The surface covered by this nanobody runs from the target's N-terminal strand across a helical face with exposed hydrophobic side chains to an acidic stretch near the C-terminus. The target is an XRE family transcriptional regulator from Ktedonobacterales, or possibly one domain of it.

Target sequence: MPRLRLRVKEVSQEKGVSIMMLSRKSYLALNTIRSIYHNPYRRVGTDTLQKLAKALEVSIFDLMEEVPDEEPGEKK

Starting nanobody: QVKLEESGGGLVQAGGSLRLSCAASERLDSDYFMAWFRQAPGAEREFVAVISWSDGFTYYADSVKGRFTISRDNAKVTVYLQMNNLKREDTAVYFCAVLRIFYSGGYAGRRTYWGQGTQVTVSS

Predicted structure:
């Protein structure tokens, strides 16, 4: 089963939005955002994802990526 | 498991309108989003619009803002895309998507279900 990885830190950097500004624009506590930055695999609700996507002006699909549980073999 | 059936595509003149529909095969009772993507010939699939099932919040790609409206039918698992003032650049195969998020073993996972796509062609 692929795991969900949040790209919140990466997108915030791409958009030039500081963590303080992201907290303000998303109406999320600063510690919540720090926790997502530190652990991009952690549980978040859809409401949290929507607030972040709105604040960063991206789709929620831009904030997520799938990471495989198993890596394909690298063979010649 | 979830099957998506798109409809409403076709050929339309520039400036015209189309309404796409996408129905899911079964009720979804967890957190999810419904979305439209599109893929023009020779291009990568690109985001068009998304709607949150829980509160109806919507978000649009810049290229379609003000012209396209995503909406849902709360009684059905059905999403619509109203496309107005169509341009030649809107020509693409339009895909419906449902994104579900689930949690297992302390980690989040996601499952995205895709429709087969419906062709929209905008002529000059």
């Amino acid at each position: 089963m692929p795991r969900l990885r949040l790209r919140v830190k990466e997108v915030s950097q791409e958009k030039g939005v500081s963590i303080m500004m992201l907290s303000r624009k998303s109406y999320l506590a600063l510690n919540t955002i720090r926790s997502i930055y530190h652990n991009p695999y952690r549980r978040v609700g859809t409401d949290t994802l929507q607030k972040l996507a709105k604040a960063l002006e991206v789709s929620i699909f831009d904030l997520m990526e799938e990471v495989p549980d198993e890596e394909p073999g690298e063979k010649k | 498991q979830v099957k998506l059936e798109e409809s409403g595509g076709g050929l339309v003149q520039a400036g015209g309108s189309l309404r796409l529909s996408c129905a899911a095969s079964e009720r979804l009772d967890s957190d999810y989003f419904m979305a439209w993507f599109r893929q023009a010939p020779g291009a990568e699939r690109e985001f068009v619009a998304v709607i949150s099932w829980s509160d109806g919040f919507t978000y649009y790609a810049d290229s379609v803002k003000g012209r396209f409206t995503i909406s849902r039918d709360n009684a059905k698992v059905t999403v619509y895309l109203q496309m107005n003032n169509l341009k030649r650049e809107d020509t693409a195969v339009y895909f419906c998507a449902v994104l579900r998020i689930f949690y297992s073993g302390g980690y989040a996972g996601r499952r995205t279900y895709w429709g087969q796509g419906t062709q929209v062609t905008v002529s000059s």

Residues are numbered sequentially along each chain, not by an antibody scheme. All structures and binding outcomes here are computed predictions, not measurements. Each step mutates the running best, initially the starting nanobody.

Problem. The binder's Phe57, in CDR2, rests on Gln50 and Lys54 of a target helix, while its Gly109, in CDR3, grazes target Pro2 and Leu4. What do F57Y and G109Y do?

Solution. They give a better predicted binder, and both carry forward. Tyr57 keeps the same partners, while Tyr109 lies against target Met1, Pro2 and Arg3 and hydrogen-bonds to Asp69. Binder Ser52 loses its hydrogen bond to target Gln50. Covering the N-terminus may help, but this step cannot separate the mutations.

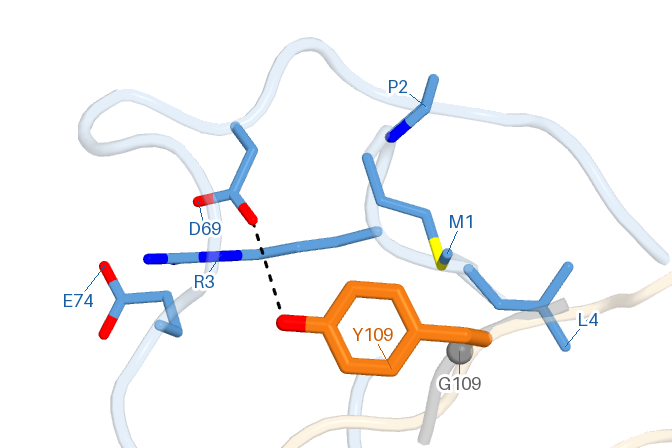
G109Y is shown with the old residue gray, the new one orange, and target residues including Met1, Pro2, Arg3 and Asp69 blue. Throughout, dashed lines are the polar contacts of just the one model drawn; the text follows the consensus of the predictions, so the two can differ.

Problem. In CDR1, Asp31 touches target Thr46, and Phe33 touches target Thr46, Gln50 and Ile60. How do D31S and F33S fare?

Solution. The design ranks about the same, so the running best stays. The Ser31 backbone hydrogen-bonds to target Thr46, Ser33 bonds to target Gln50, and binder Tyr57 gains contacts with target Ala53 and Val58. These gains may offset the lost ring packing.

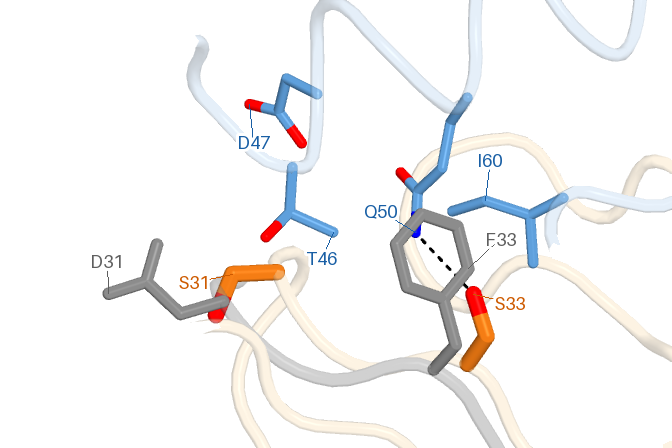
F33S and D31S appear beside target Thr46, Gln50 and Ile60.

Problem. Arg111 in CDR3 only brushes target Met1. What follows from R111K?

Solution. The ranking is essentially unchanged, and the mutation is left behind. Lys111 makes no lasting target contact, so keeping the charge at this peripheral position probably disturbs little.

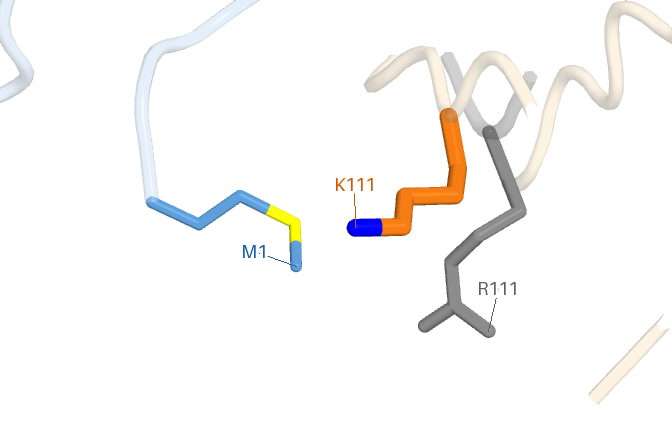
R111K is drawn with target Met1.

Problem. Ser52 in CDR2 sits against target Gln50. How does S52N compare?

Solution. It ranks level with the running best and is not kept. Asn52 hydrogen-bonds to target Gln50, perhaps gaining no more than it costs to strip water from the two amides.

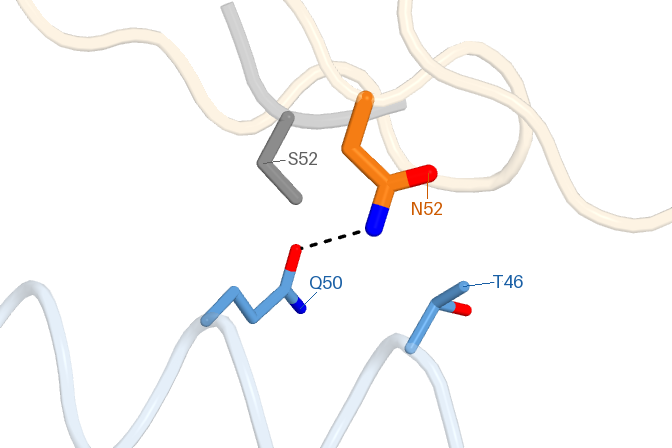
S52N is shown near target Thr46 and Gln50.

Problem. Binder Ser52 still meets target Gln50, and Gly105 in CDR3 has no consistent partner. What about S52A with G105L?

Solution. The pair ranks better and becomes the running best. Ala52 hardly reaches target Gln50, and Leu105 finds no stable contact. The gains lie elsewhere: binder Phe33 reaches target Leu49, while binder Tyr57 meets target Ala53 and hydrogen-bonds to the Val58 backbone. The loops may settle more snugly against the helix, though neither mutation can take sole credit.

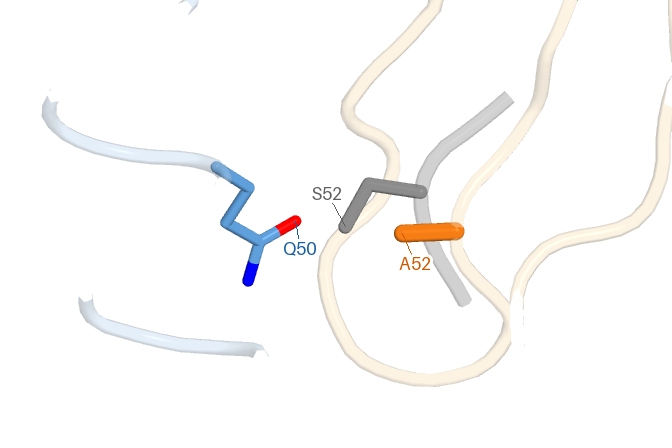
S52A appears with target Gln50.

Problem. Binder Phe33 now contacts target Thr46, Leu49, Gln50 and Ile60, and binder Arg111 skims target Met1. What comes of F33M and R111H?

Solution. This is a far poorer predicted binder and is discarded. Met33 retains only target Ile60, His111 has no persistent contact, and binder Asp31 lets go of target Thr46. A flexible methionine seems unable to cover the ring's patch, and it lacks the hydrogen bond that serine makes here.

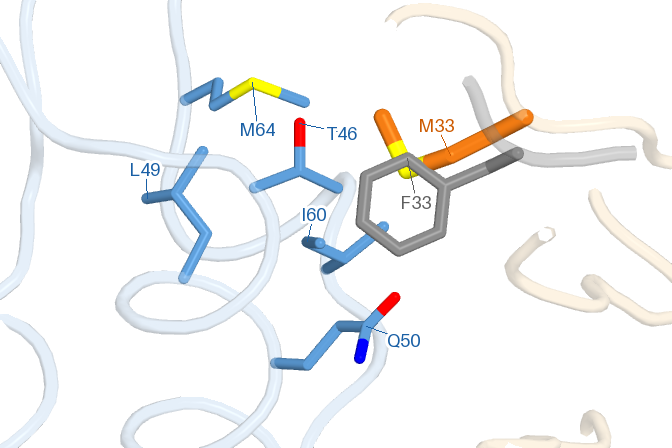
F33M is shown among target Thr46, Leu49, Gln50 and Ile60.

Problem. Binder Tyr57 lies on target Gln50, Ala53, Lys54 and Ile60 and hydrogen-bonds to the Val58 and Ile60 backbone. Arg110 in CDR3 contacts target Leu4 and Met64 and forms a salt bridge with Glu66. How do Y57V and R110F rank?

Solution. They rank far worse and are dropped. Val57 only grazes target Gln50, while Phe110 touches target Leu4, Met64, Glu65 and Glu66 but cannot pair charges. Binder Asp31 also loses target Thr46. Valine's short reach, the missing salt bridge or both could be responsible.

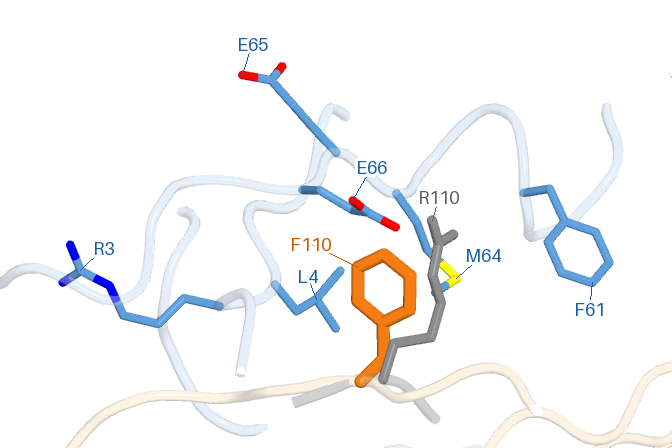
R110F is drawn with target Leu4, Met64, Glu65 and Glu66.

Problem. Ala108 in CDR3 rests on target Leu4, with a hydrogen bond joining their backbones, and binder Phe33 covers its helical patch. What happens with F33M and A108Q?

Solution. Predicted binding is much poorer, and neither is kept. Gln108 preserves the contacts with target Leu4, adding Arg43 and a bond to the Val44 backbone. However, Met33 misses target Thr46 and Leu49, and binder Tyr57 loses packing and its bond to target Val58. Methionine is the common suspect in both designs containing it, though it is not tested alone.

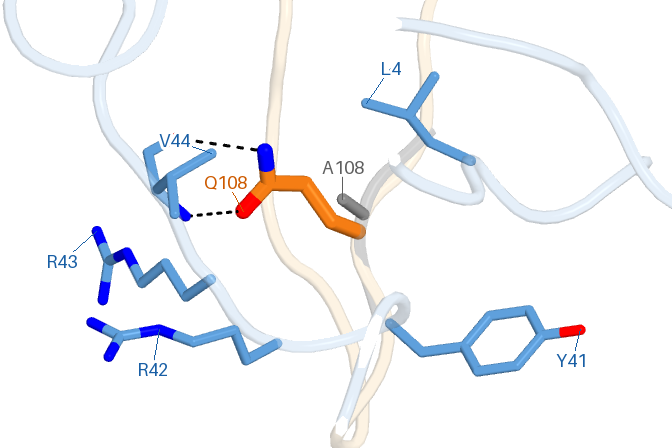
A108Q appears beside target Leu4, Arg43 and Val44.

Problem. In CDR3, Ile101 leans on target Leu4 and Tyr107 on target Arg3. What is the effect of I101D and Y107D?

Solution. The variant ranks far worse and is set aside. It cannot be placed reliably on the target, so contacts offer no explanation. Aspartate might suit a neighbouring arginine, but burying one against leucine is probably costly.

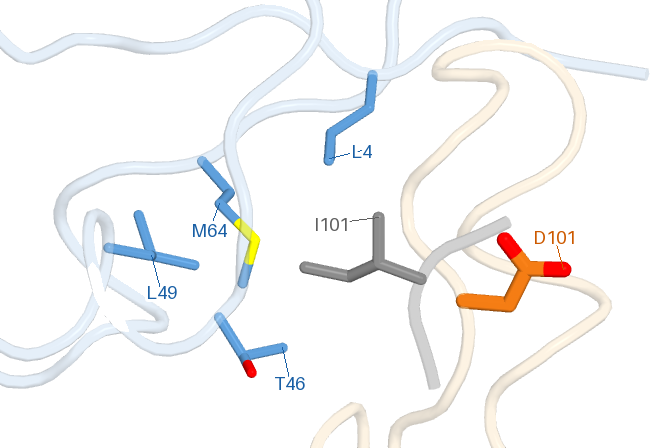
I101D is overlaid on the earlier design's pose near target Leu4, Thr46, Leu49 and Met64.

Problem. Binder Tyr57 lies along the target helix and bonds to the backbone of target Val58 and Ile60. What does Y57F, which removes just the hydroxyl, do?

Solution. It yields a far poorer predicted binder, so tyrosine stays. Phe57 loses both bonds and touches only target Lys54, and binder Phe33 slips off target Leu49. This isolated change suggests that the hydroxyl anchors the ring and supports neighbouring packing.

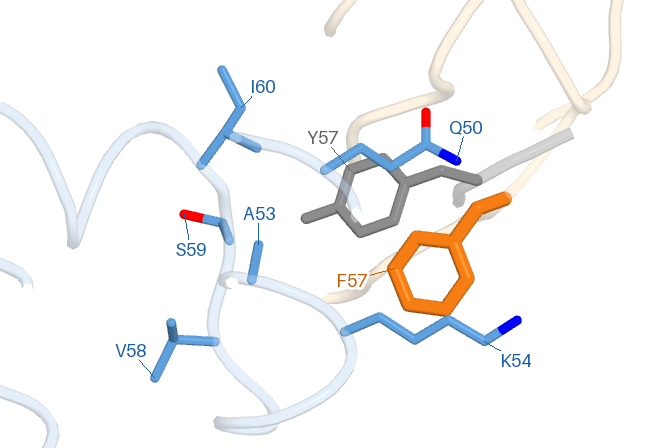
Y57F is shown with target Lys54, Val58 and Ile60.

Problem. Ser54 in CDR2 lightly touches target Gln50, while binder Arg110 meets target Leu4 and Met64 and pairs with Glu66. Where do S54N and R110W land?

Solution. They rank worse and are not retained. Asn54 merely skims target Thr46, Asp47 and Gln50. Trp110 contacts target Leu4, Glu65 and Glu66 without a salt bridge. As with phenylalanine, a neutral ring appears to suit this acidic patch less than arginine does, although S54N may contribute.

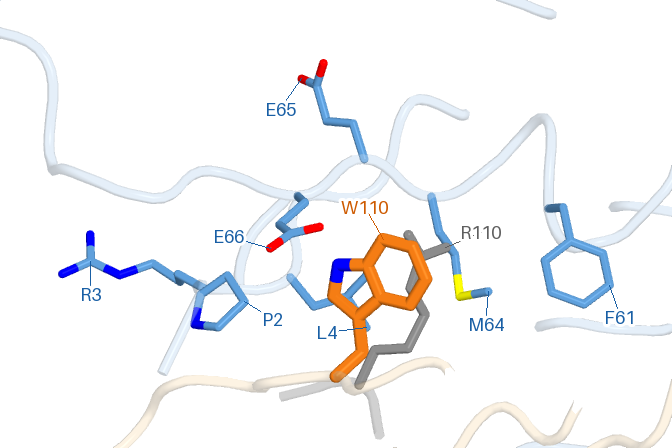
R110W appears among target Leu4, Met64, Glu65 and Glu66.

Problem. Binder Ala108 holds target Leu4 through packing and a backbone hydrogen bond. How does A108S fare?

Solution. It is a better predicted binder and becomes the running best. Ser108 makes the same contacts with target Leu4, so they do not explain the gain. A small polar side chain may simply be comfortable beside the target's backbone.

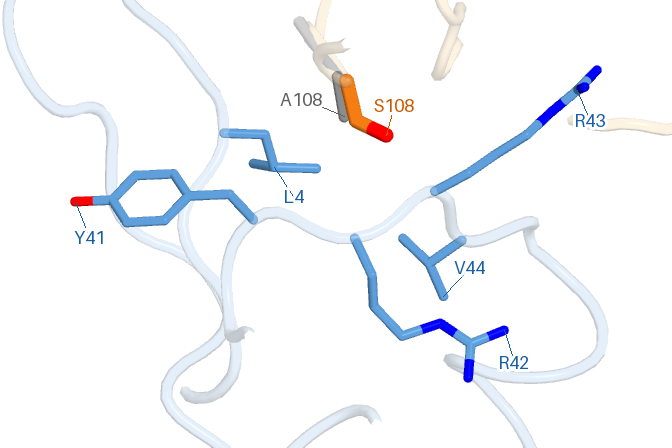
A108S is drawn with target Leu4, Tyr41, Arg43 and Val44.

Problem. Binder Tyr57 still covers target Gln50, Ala53, Lys54 and Ile60 and bonds to the adjoining backbone. What results from Y57W?

Solution. The design ranks far worse and is dropped. Trp57 touches the same side chains but makes neither backbone bond, and binder Phe33 again loses target Leu49. Aromatic bulk apparently cannot replace a well-placed hydroxyl.

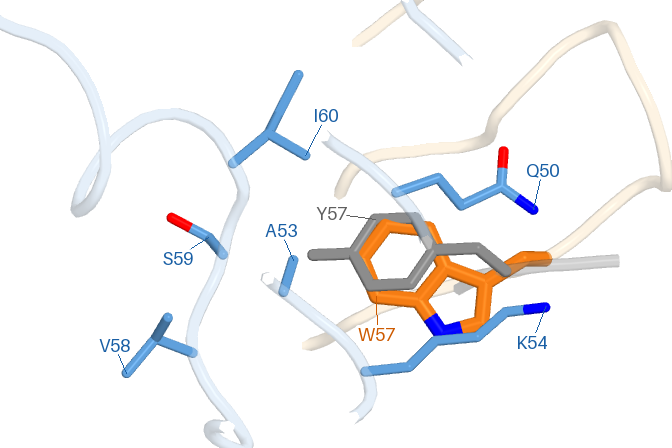
Y57W is shown beside target Gln50, Ala53, Lys54 and Ile60.

Problem. Ala35 in CDR1 sits against target Phe61, and binder Tyr57 links the target's helix and nearby backbone. What do A35D and Y57L bring?

Solution. They make a much poorer predicted binder, leaving the running best unchanged. No dependable bound arrangement emerges. Plausibly, Asp35 puts a charge against a hydrophobic ring, while Leu57 lacks tyrosine's hydrogen bonding.

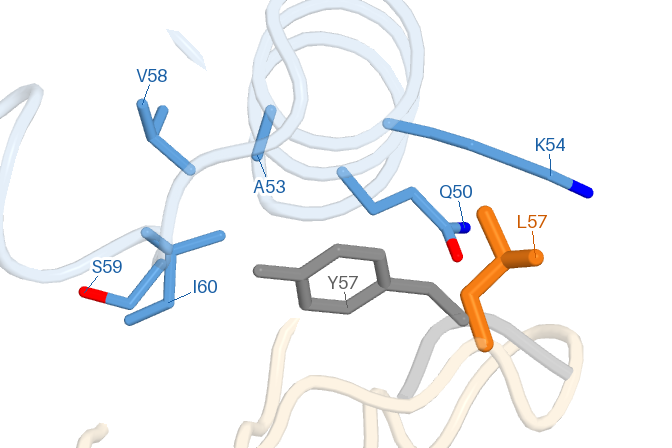
Y57L is overlaid on the earlier design's pose near target Gln50, Lys54, Val58 and Ile60.

Problem. Tyr32 in CDR1 grazes target Thr46, and Tyr103 in CDR3 lies on target Arg43. How do Y32F and Y103G compare?

Solution. This pair ranks worse and is left behind. Phe32 remains marginal, Gly103 scarcely reaches target Arg43, and binder Tyr57 loses target Ile60. Removing the ring and loosening CDR3 may outweigh new contacts elsewhere with target Val44 and Thr46, though the mutations are not separated.

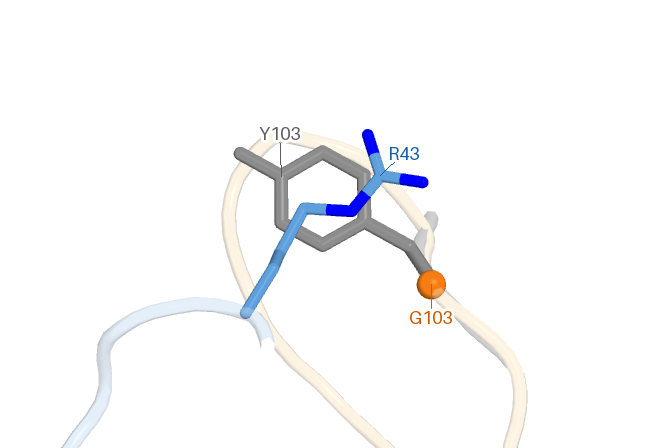
Y103G appears with target Arg43.

Problem. Binder Tyr109 spans target Met1, Pro2 and Arg3. What does Y109I change?

Solution. It gives a poorer predicted binder and is not adopted. Ile109 reaches only target Met1. Binder Phe102 loses that same residue and binder Ala52 loses target Gln50, although binder Ser108 gains a bond to target Val44. The broad ring probably covers the N-terminus better than a short, branched chain.

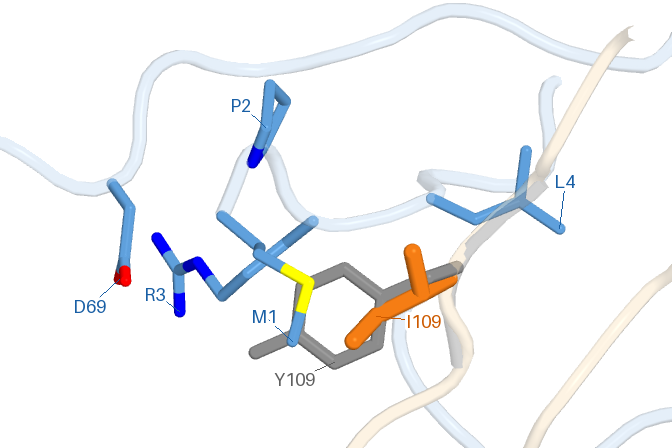
Y109I is drawn beside target Met1, Pro2 and Arg3.

Problem. Binder Asp31 touches and hydrogen-bonds to target Thr46. Tyr59 in CDR2 lies along target Glu57, Val58 and Ser59, bonding to the Glu57 backbone. What follows from D31Y and Y59H?

Solution. The design ranks far worse and is not kept. Tyr31 touches target Thr46 without bonding, His59 loses target Glu57, and binder Phe33 and Tyr57 both shed contacts. Histidine may be too short to reach the backbone, or Tyr31 too bulky beside the helix.

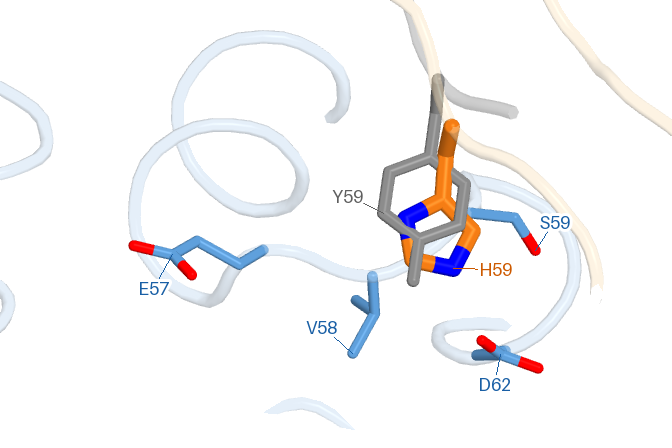
Y59H is shown with target Glu57, Val58 and Ser59.

The overall best design carries S52A, F57Y, G105L, A108S and G109Y. It ranks far better than the start, with moderate confidence in its predicted interface.

Final nanobody: QVKLEESGGGLVQAGGSLRLSCAASERLDSDYFMAWFRQAPGAEREFVAVIAWSDGYTYYADSVKGRFTISRDNAKVTVYLQMNNLKREDTAVYFCAVLRIFYSLGYSYRRTYWGQGTQVTVSS

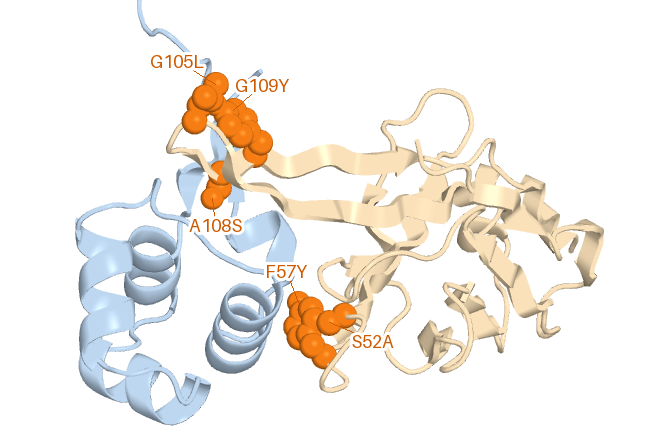
The whole final complex shows the target pale blue, the binder pale orange, and side chains that differ from the start as orange spheres.

On the target's helical face, the predictions most clearly favor tyrosine at binder position 57, where the ring packs and the hydroxyl appears to hold the target backbone. Paired mutations give weaker support for keeping binder Tyr59, Asp31 and Phe33, although serines at 31 and 33 are tolerated together. Around target Phe61, the modelled binder supplies a hydrophobic lining of Ala35, Phe37, Phe47, Val50 and Leu99.

In CDR3, the predictions favor a small serine at 108 and a broad tyrosine at 109 along the target's N-terminus. Less certainly, they favor hydrophobic Ile101 against target Leu4, tyrosines at 103 and 107 against target arginines, and positive Arg110 opposite target Glu66. They argue against replacing binder Tyr57, even with another aromatic, and suggest avoiding methionine at 33, neutral rings at 110 and acidic side chains at the hydrophobic contacts.